# Substitutions in a minibinder against a DUF1579 domain-containing protein

The binder covers a face of the target built mainly from β-strands, where aromatic and aliphatic side chains lie among charged ones. The target is a DUF1579 domain-containing protein from Flavobacteriaceae, and the 80-residue binder meets it with two helices and an arginine-rich C-terminal tail. All structures and effects on binding described here are computed predictions, not laboratory measurements.

Target sequence: MTKTIDSRFVGKWKGSDEGKVIPGQINFWMMHRKINGTFEIIFETHYEDGTAEQFFETGNWYVIDDVFYEYRESDEQTDAYQFEFLSPQIIQFIEINSDNENLYIFKDYKLIEN

Starting binder: EEEEEELGAISPEEFREIFELYWELEDAFEAWEAAARKSGKLSPEELEEARKAFDDFFEDFMRNASGNSFSERERKRRRR

Folding the sequences together gives this model.
């Protein structure tokens, strides 16, 4: 198994879980995936009472056998996703280790900066 | 839109603006790094040390500005 840095994922991206993960909570993110296999991400979490919180995370990303992996430094956990490029600017990710009843699909939208 | 500011806290809009400013600084650092590598004035090890120092500084700043100190409300780190 060989980790690869697929340059199509590099760049600055944004997205949202659209409130589909935790009831009463909506998360938005902005992230930078770098060619060296690191990433930086901020999350903005909105709660039902109208308040919001922000979180900063870092980690590593890579591809093995067409599966996208995202390692988070704060809790040392790695998430795995199937992916499809809907266009060069839109990536759809499908969580691999979700339970059989809750398929989580989300998208990264590329911020237009060269 | 009205925002409630706390001592030592920043608004969501300010947090995003700081993150975007950090991206601009990263671009400038990478341009410097490329030039320094081409010039040969710094060893690969010295270039790596400079990158780490830059990264450590901004990561530390962003963590101090974030809400990662867990409020009593839903504290688990959100996975994407």
């Amino acid at each position: 198994m060989t980790k690869t840095i697929d340059s199509r994922f590099v760049g600055k991206w944004k997205g949202s879980d659209e409130g589909k993960v935790i009831p009463g909570q909506i998360n938005f993110w902005m992230m930078h995936r770098k060619i060296n296999g690191t990433f930086e991400i901020i999350f903005e979490t909105h709660y039902e009472d109208g308040t919001a919180e922000q979180f900063f995370e870092t980690g590593n990303w890579y591809v093995i056998d067409d599966v996208f992996y995202e390692y988070r430094e704060s809790d040392e956990q790695t998430d795995a996703y199937q992916f499809e490029f809907l266009s060069p600017q839109i990536i759809q990710f499908i969580e691999i280790n979700s339970d059989n009843e809750n398929l989580y699909i989300f998208k990264d939208y590329k911020l237009i900066e060269n | 839109e009205e925002e409630e500011e706390e001592l030592g806290a920043i608004s969501p809009e300010e947090f995003r603006e700081i993150f975007e400013l950090y991206w601009e600084l990263e671009d400038a650092f990478e341009a410097w790094e490329a030039a320094a590598r081409k010039s040969g004035k710094l060893s690969p090890e010295e270039l790596e040390e400079a990158r780490k120092a830059f990264d450590d500084f901004f990561e530390d700043f962003m963590r101090n500005a974030s809400g990662n100190s867990f409020s009593e409300r839903e504290r688990k780190r959100r996975r994407r």

Helix 1 crosses target M30, H32, E40 and I42, helix 2 lies over target F56 and T58, and the tail runs past target F55 toward W29 and F106. Each variant is made from the best design so far and compared with it. All substitutions are in the binder.

## The tail and its neighbouring helices

R77Y is expected to leave binding about the same. The tail arginine rests against target F55, whereas the tyrosine lies against target I22. Binder F15 and F70 now reach F55, which may compensate. The substitution is not kept.

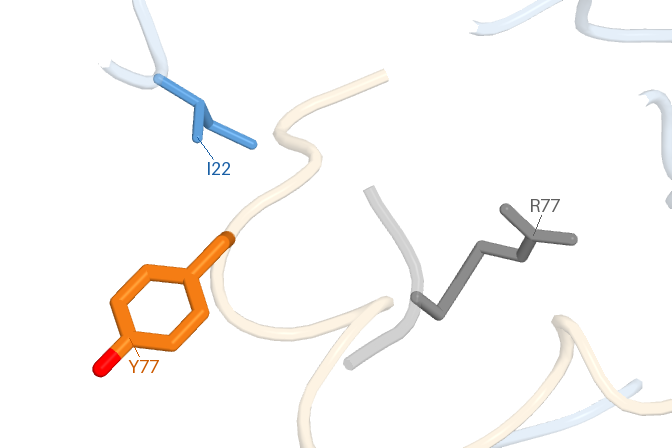
R77Y beside target I22, with the old binder laid onto the new pose, the old side chain gray, the new one orange and target residues blue. In every panel, a dashed line is a polar contact in that particular model; the text follows the consensus of the predictions, so the two can differ.

Combining E59D, R63G, S66L and R80Q gives a predicted loss. Originally, E59 and R63 in helix 2 contact target F56 and T58, and S66 meets target F55. The terminal R80 sits among target W29, F43 and F106 and forms salt bridges with E70 and D108. Glutamine cannot supply that charge, and glycine may loosen the helix, but the variant cannot be placed reliably and the cause remains open.

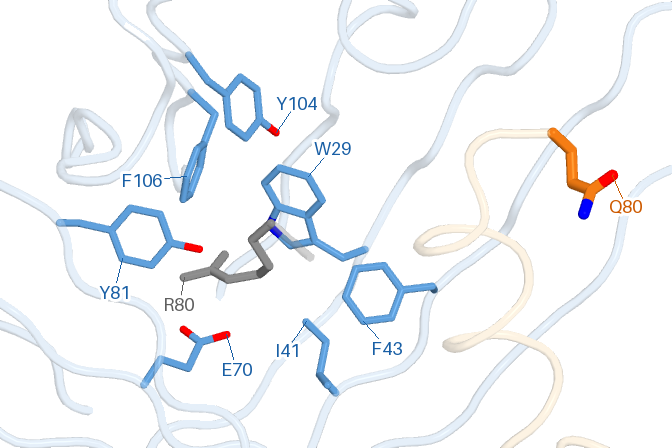
R80Q laid onto the earlier pose, among target W29, F43, E70 and F106.

R63A alone is also expected to hurt. The arginine lies against target F56 and hydrogen-bonds to T58, while alanine is much shorter and has no polar side-chain group. Losing those interactions is a plausible cause, although the variant's position on the target is uncertain.

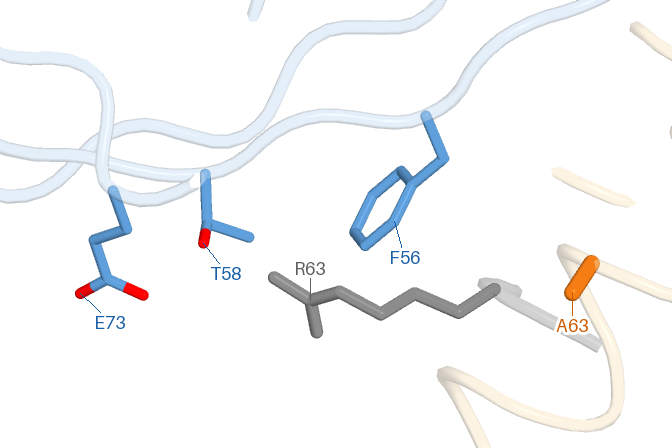
R63A near target F56, T58 and E73.

A loss is predicted for F15T with E74Q. In helix 1, F15 presses against target I42 and Q54, whereas E74 in the tail only grazes target Y47. No dependable complex emerges, but removing the aromatic ring seems the likelier cause.

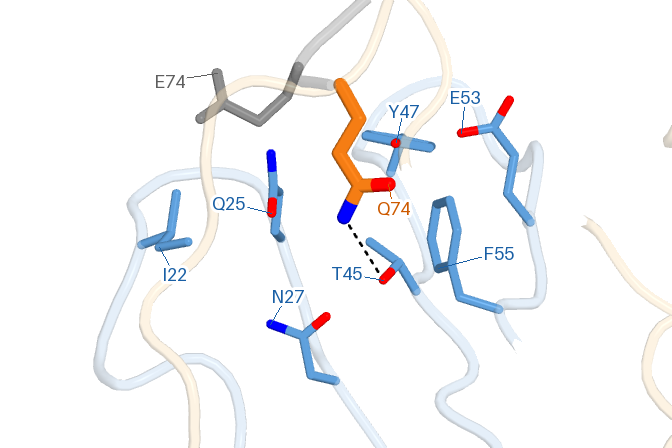
E74Q with target Y47, E53 and F55.

Together, E26L, N68I, R73H and R77H are expected to hurt. Binder E26 hydrogen-bonds to target H32 and pairs with K34, and binder N68 hydrogen-bonds to the backbone of target F56. Leucine and isoleucine side chains can form none of these bonds. The two replaced arginines contact target Y47 and F55. With the new pose unresolved, no single substitution can be blamed.

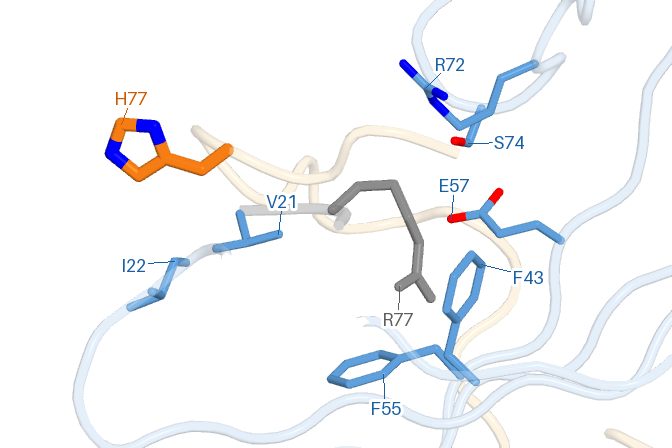
R77H laid onto the earlier pose, near target I22, F55 and R72.

E74L makes no appreciable predicted difference. The glutamate's marginal contact with target Y47 gives way to leucine against target F55, and binder R79 reaches target Y104. Leucine suits an aromatic neighbour, yet the added contacts bring no evident advantage, and E74 stays.

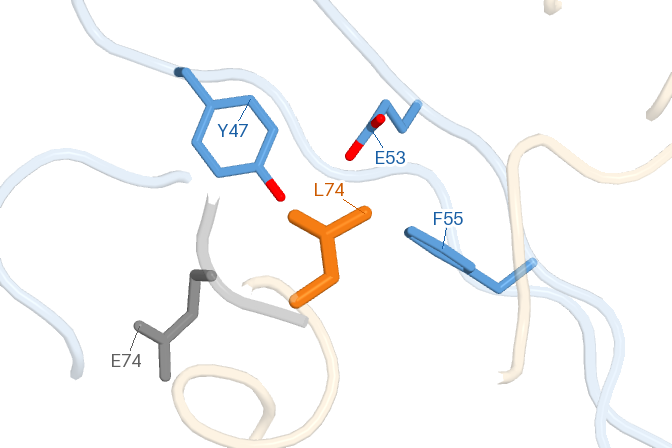
E74L near target Y47, E53 and F55, with the old binder laid onto the new pose.

The variant carrying F19M, N68I, R73Y and R77Y shows a predicted loss. It replaces a helix 1 ring that spans target M30, I42 and F56, and again removes the asparagine that bonds to the target backbone. Its placement is uncertain. Since R77Y is neutral alone, suspicion falls on the other substitutions or their combination. The starting binder remains the best design so far.

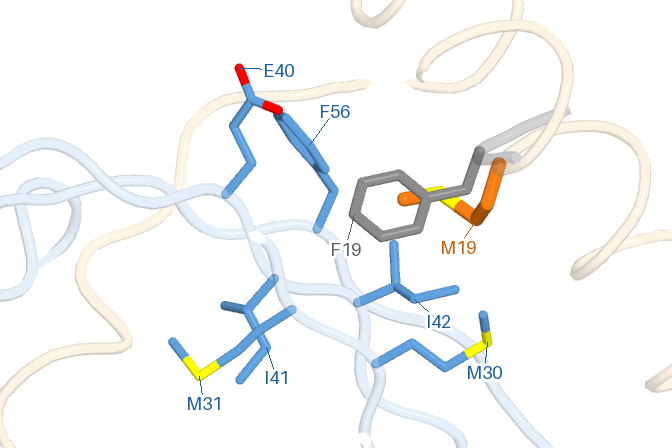
F19M laid onto the earlier pose, among target M30, E40, I42 and F56.

## Helix 2 and the charged contacts

E59H with F70A produces a large predicted gain, and both are carried forward. In helix 2, E59 places a negative charge close to target E40. Histidine preserves the contacts with target F56 and T58 and hydrogen-bonds to E40 instead. Neither phenylalanine nor alanine at tail position 70 holds a consistent target contact, so relief of charge repulsion is the likelier explanation, although neither substitution is tested alone.

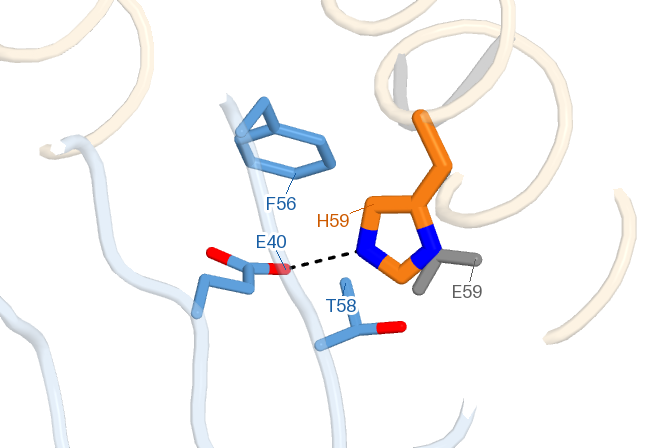
E59H beside target E40, F56 and T58.

R77H with R79Y is expected to hurt. In the best design so far, R77 now lies against target R72 and forms a salt bridge with E95, while histidine finds no lasting partner. Tyrosine at position 79 turns several glancing contacts into packing against target F43. The tail also gives up positive charge near an acidic surface, which may outweigh that packing.

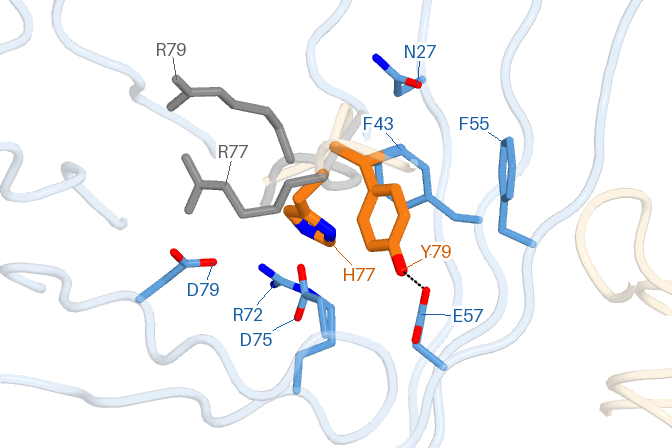
R79Y and R77H with target F43, F55, R72 and D79.

For D27R with R73K, predicted binding is essentially unchanged, and neither is kept. Position 27 in helix 1 trades a salt bridge with target K12 for a like-charge encounter. Lysine at 73 loses the arginine's contacts with target Y47, D49, T51 and E53. Binder R75 takes over the bonds to D49 and T51, suggesting that one tail arginine can stand in for another, but the contacts do not explain why the charge reversal is tolerated.

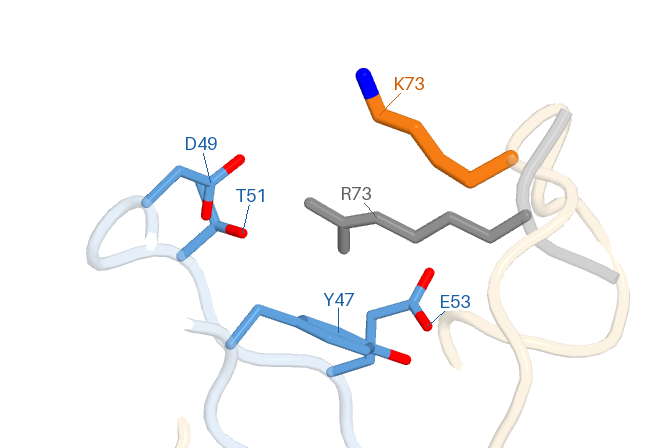
R73K near target Y47, D49, T51 and E53.

R75K with R77K is likewise predicted to be neutral and is set aside. Position 75 has no regular partner before or after. Lysine at 77 gives up the salt bridge to target E95 and only brushes I22, Q25 and N27. That bridge appears dispensable, perhaps helped by a new hydrogen bond from binder N68 to target E57.

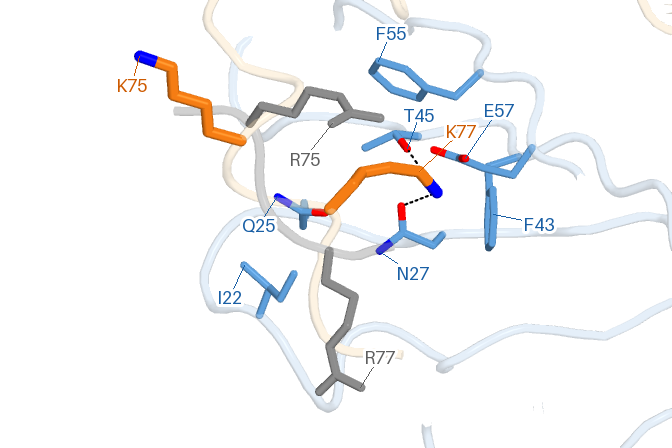
R77K and R75K with target I22, Q25, N27 and E57.

A large predicted loss follows F58L with M62K. Both original helix 2 residues rest against target F56, and F58 also meets target E40. The variant has no trustworthy pose, but shrinking one hydrophobic side chain and charging the other plausibly disrupts the nonpolar cover over the F56 ring.

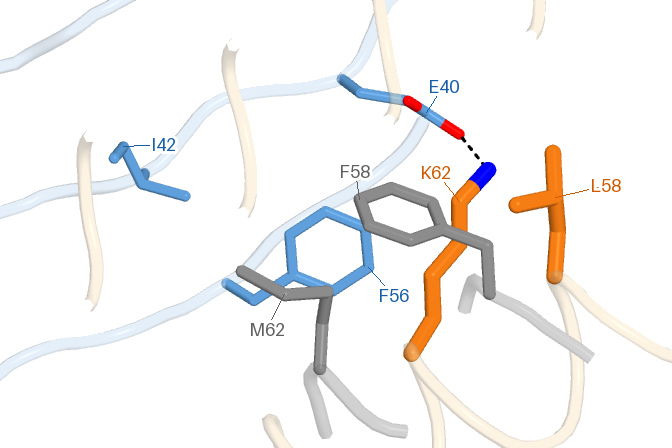
M62K and F58L beside target E40, I42 and F56.

## Helix 1 and the end of the tail

The combination of F19T, G67S, K76R and R77H is expected to help and becomes the best design so far. Threonine retains only target I42 from the phenylalanine's broad footprint, while binder Y22 gains contact with target F56 and binder W23 with target M31. Serine at 67 preserves the backbone pairing with target Q54, adds a further hydrogen bond to that backbone, and touches E53 and F55. Position 76 stays without a stable partner, and H77 gives up the bridge to target E95. The gain could reflect the serine's contacts or a resettling of helix 1; the variant does not separate them.

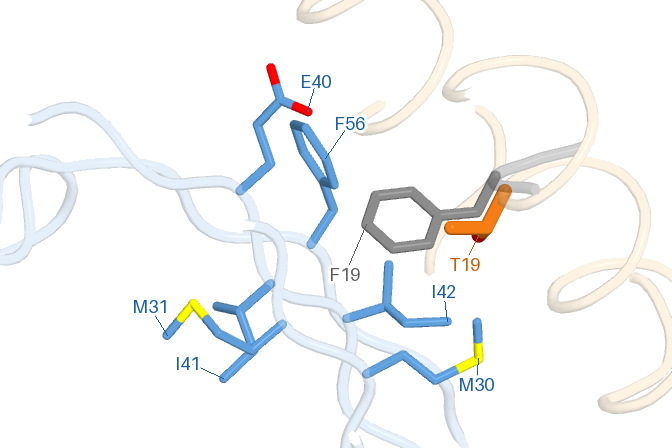
F19T among target M30, E40, I42 and F56.

T19L with R80L brings a large predicted loss. Leucine at 19 adds contact with target M30, although nearby binder Y22 loses target F56. Leucine at 80 keeps only target F43, giving up W29, I41 and F106 along with the salt bridges to E70 and D108. The terminal change is the likelier cause, since a purely hydrophobic side chain cannot satisfy those acids.

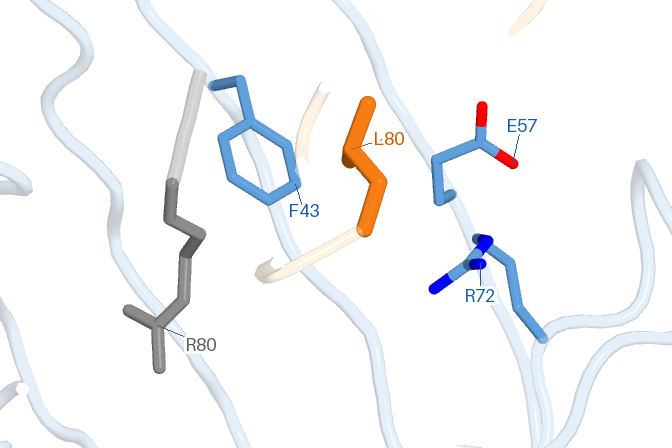
R80L near target F43, E57 and R72, with the old binder laid onto the new pose.

E20L alone yields a predicted gain and is carried forward. The helix 1 glutamate scarcely reaches target M30, whereas leucine settles against it, and binder T19 now joins the contact. A nonpolar side chain probably complements this methionine better than a carboxylate does.

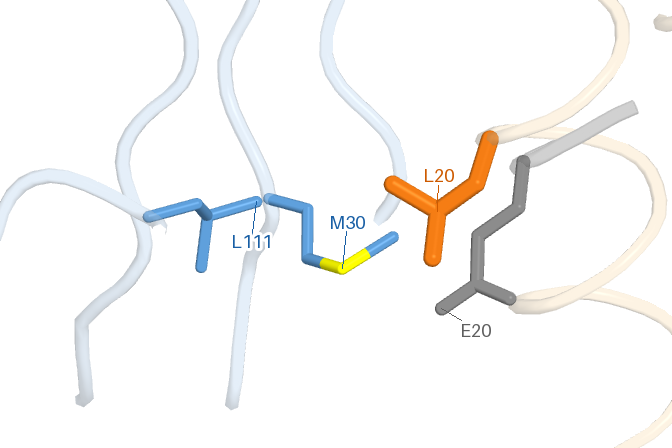
E20L beside target M30 and L111.

E74A with R79Y is expected to hurt. Alanine gains contact with target Y47, while position 79 moves from target N27, F43 and F55 to Y81 and Y104. In the helices, binder Y22 loses target E40 and F56, and binder D55 comes near the like charge of E40. R79Y has now appeared in two predicted losses, which suggests a preference for arginine without isolating it.

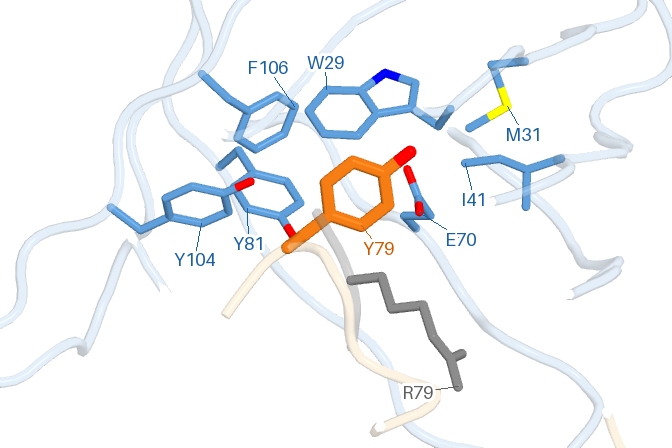
R79Y near target Y81, Y104 and F106, with the old binder laid onto the new pose.

For E24H, D27L, R76K and R80W together, the predicted loss is large. Positions 24 and 76 lose faint contacts with target K12 and I22, respectively, and position 27 loses its salt bridge to K12. Despite its size, tryptophan at 80 contacts only target F43. Because D27R is tolerated in an earlier variant, the missing arginine and its bridges to target E70 and D108 are the more probable cause.

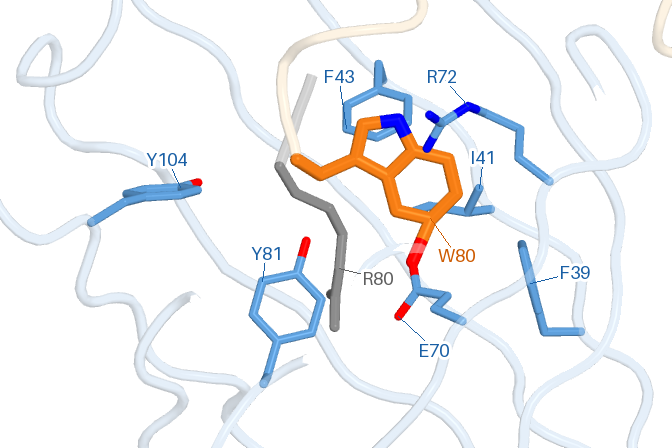
R80W with target I41, F43, E70 and Y81.

## The whole interface

The best design overall carries F19T, E20L, E59H, G67S, F70A, K76R and R77H. It shows a large predicted gain over the starting binder, and its interface is modelled with confidence.

Final binder: EEEEEELGAISPEEFREITLLYWELEDAFEAWEAAARKSGKLSPEELEEARKAFDDFFHDFMRNASSNSASERERRHRRR

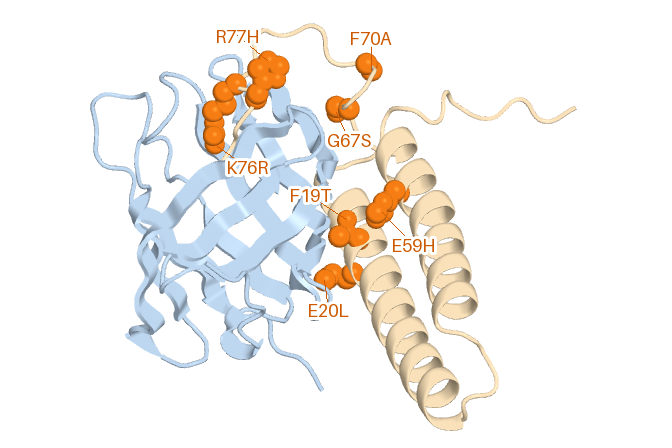
The final complex, with the target pale blue, the binder pale orange and the side chains that differ from the start shown as orange spheres.

On helix 1, the predictions favor a nonpolar residue such as leucine at position 20 against target M30, the only gain traced to a single substitution. They also support keeping aromatic F15 over target I42, whereas position 19 can be as small as threonine. On helix 2, they favor hydrophobic F58 and M62 around target F56, arginine at 63 reaching target T58, and histidine rather than an acid at 59, near target E40.

In the tail, the favored design uses small polar residues, S67 and N68, to hydrogen-bond to the target backbone at Q54 and F56. It keeps arginine at 79 and especially at 80, where a long chain with a charged tip can meet both the aromatic residues and the acids E70 and D108 of the target. Positions 73 to 77 appear more forgiving.

The predictions argue against cutting R63 back to alanine, placing a charge at 62 or putting tyrosine at 79. They also disfavor an uncharged residue at 80: glutamine, leucine and tryptophan each accompany a predicted loss, though always alongside other substitutions.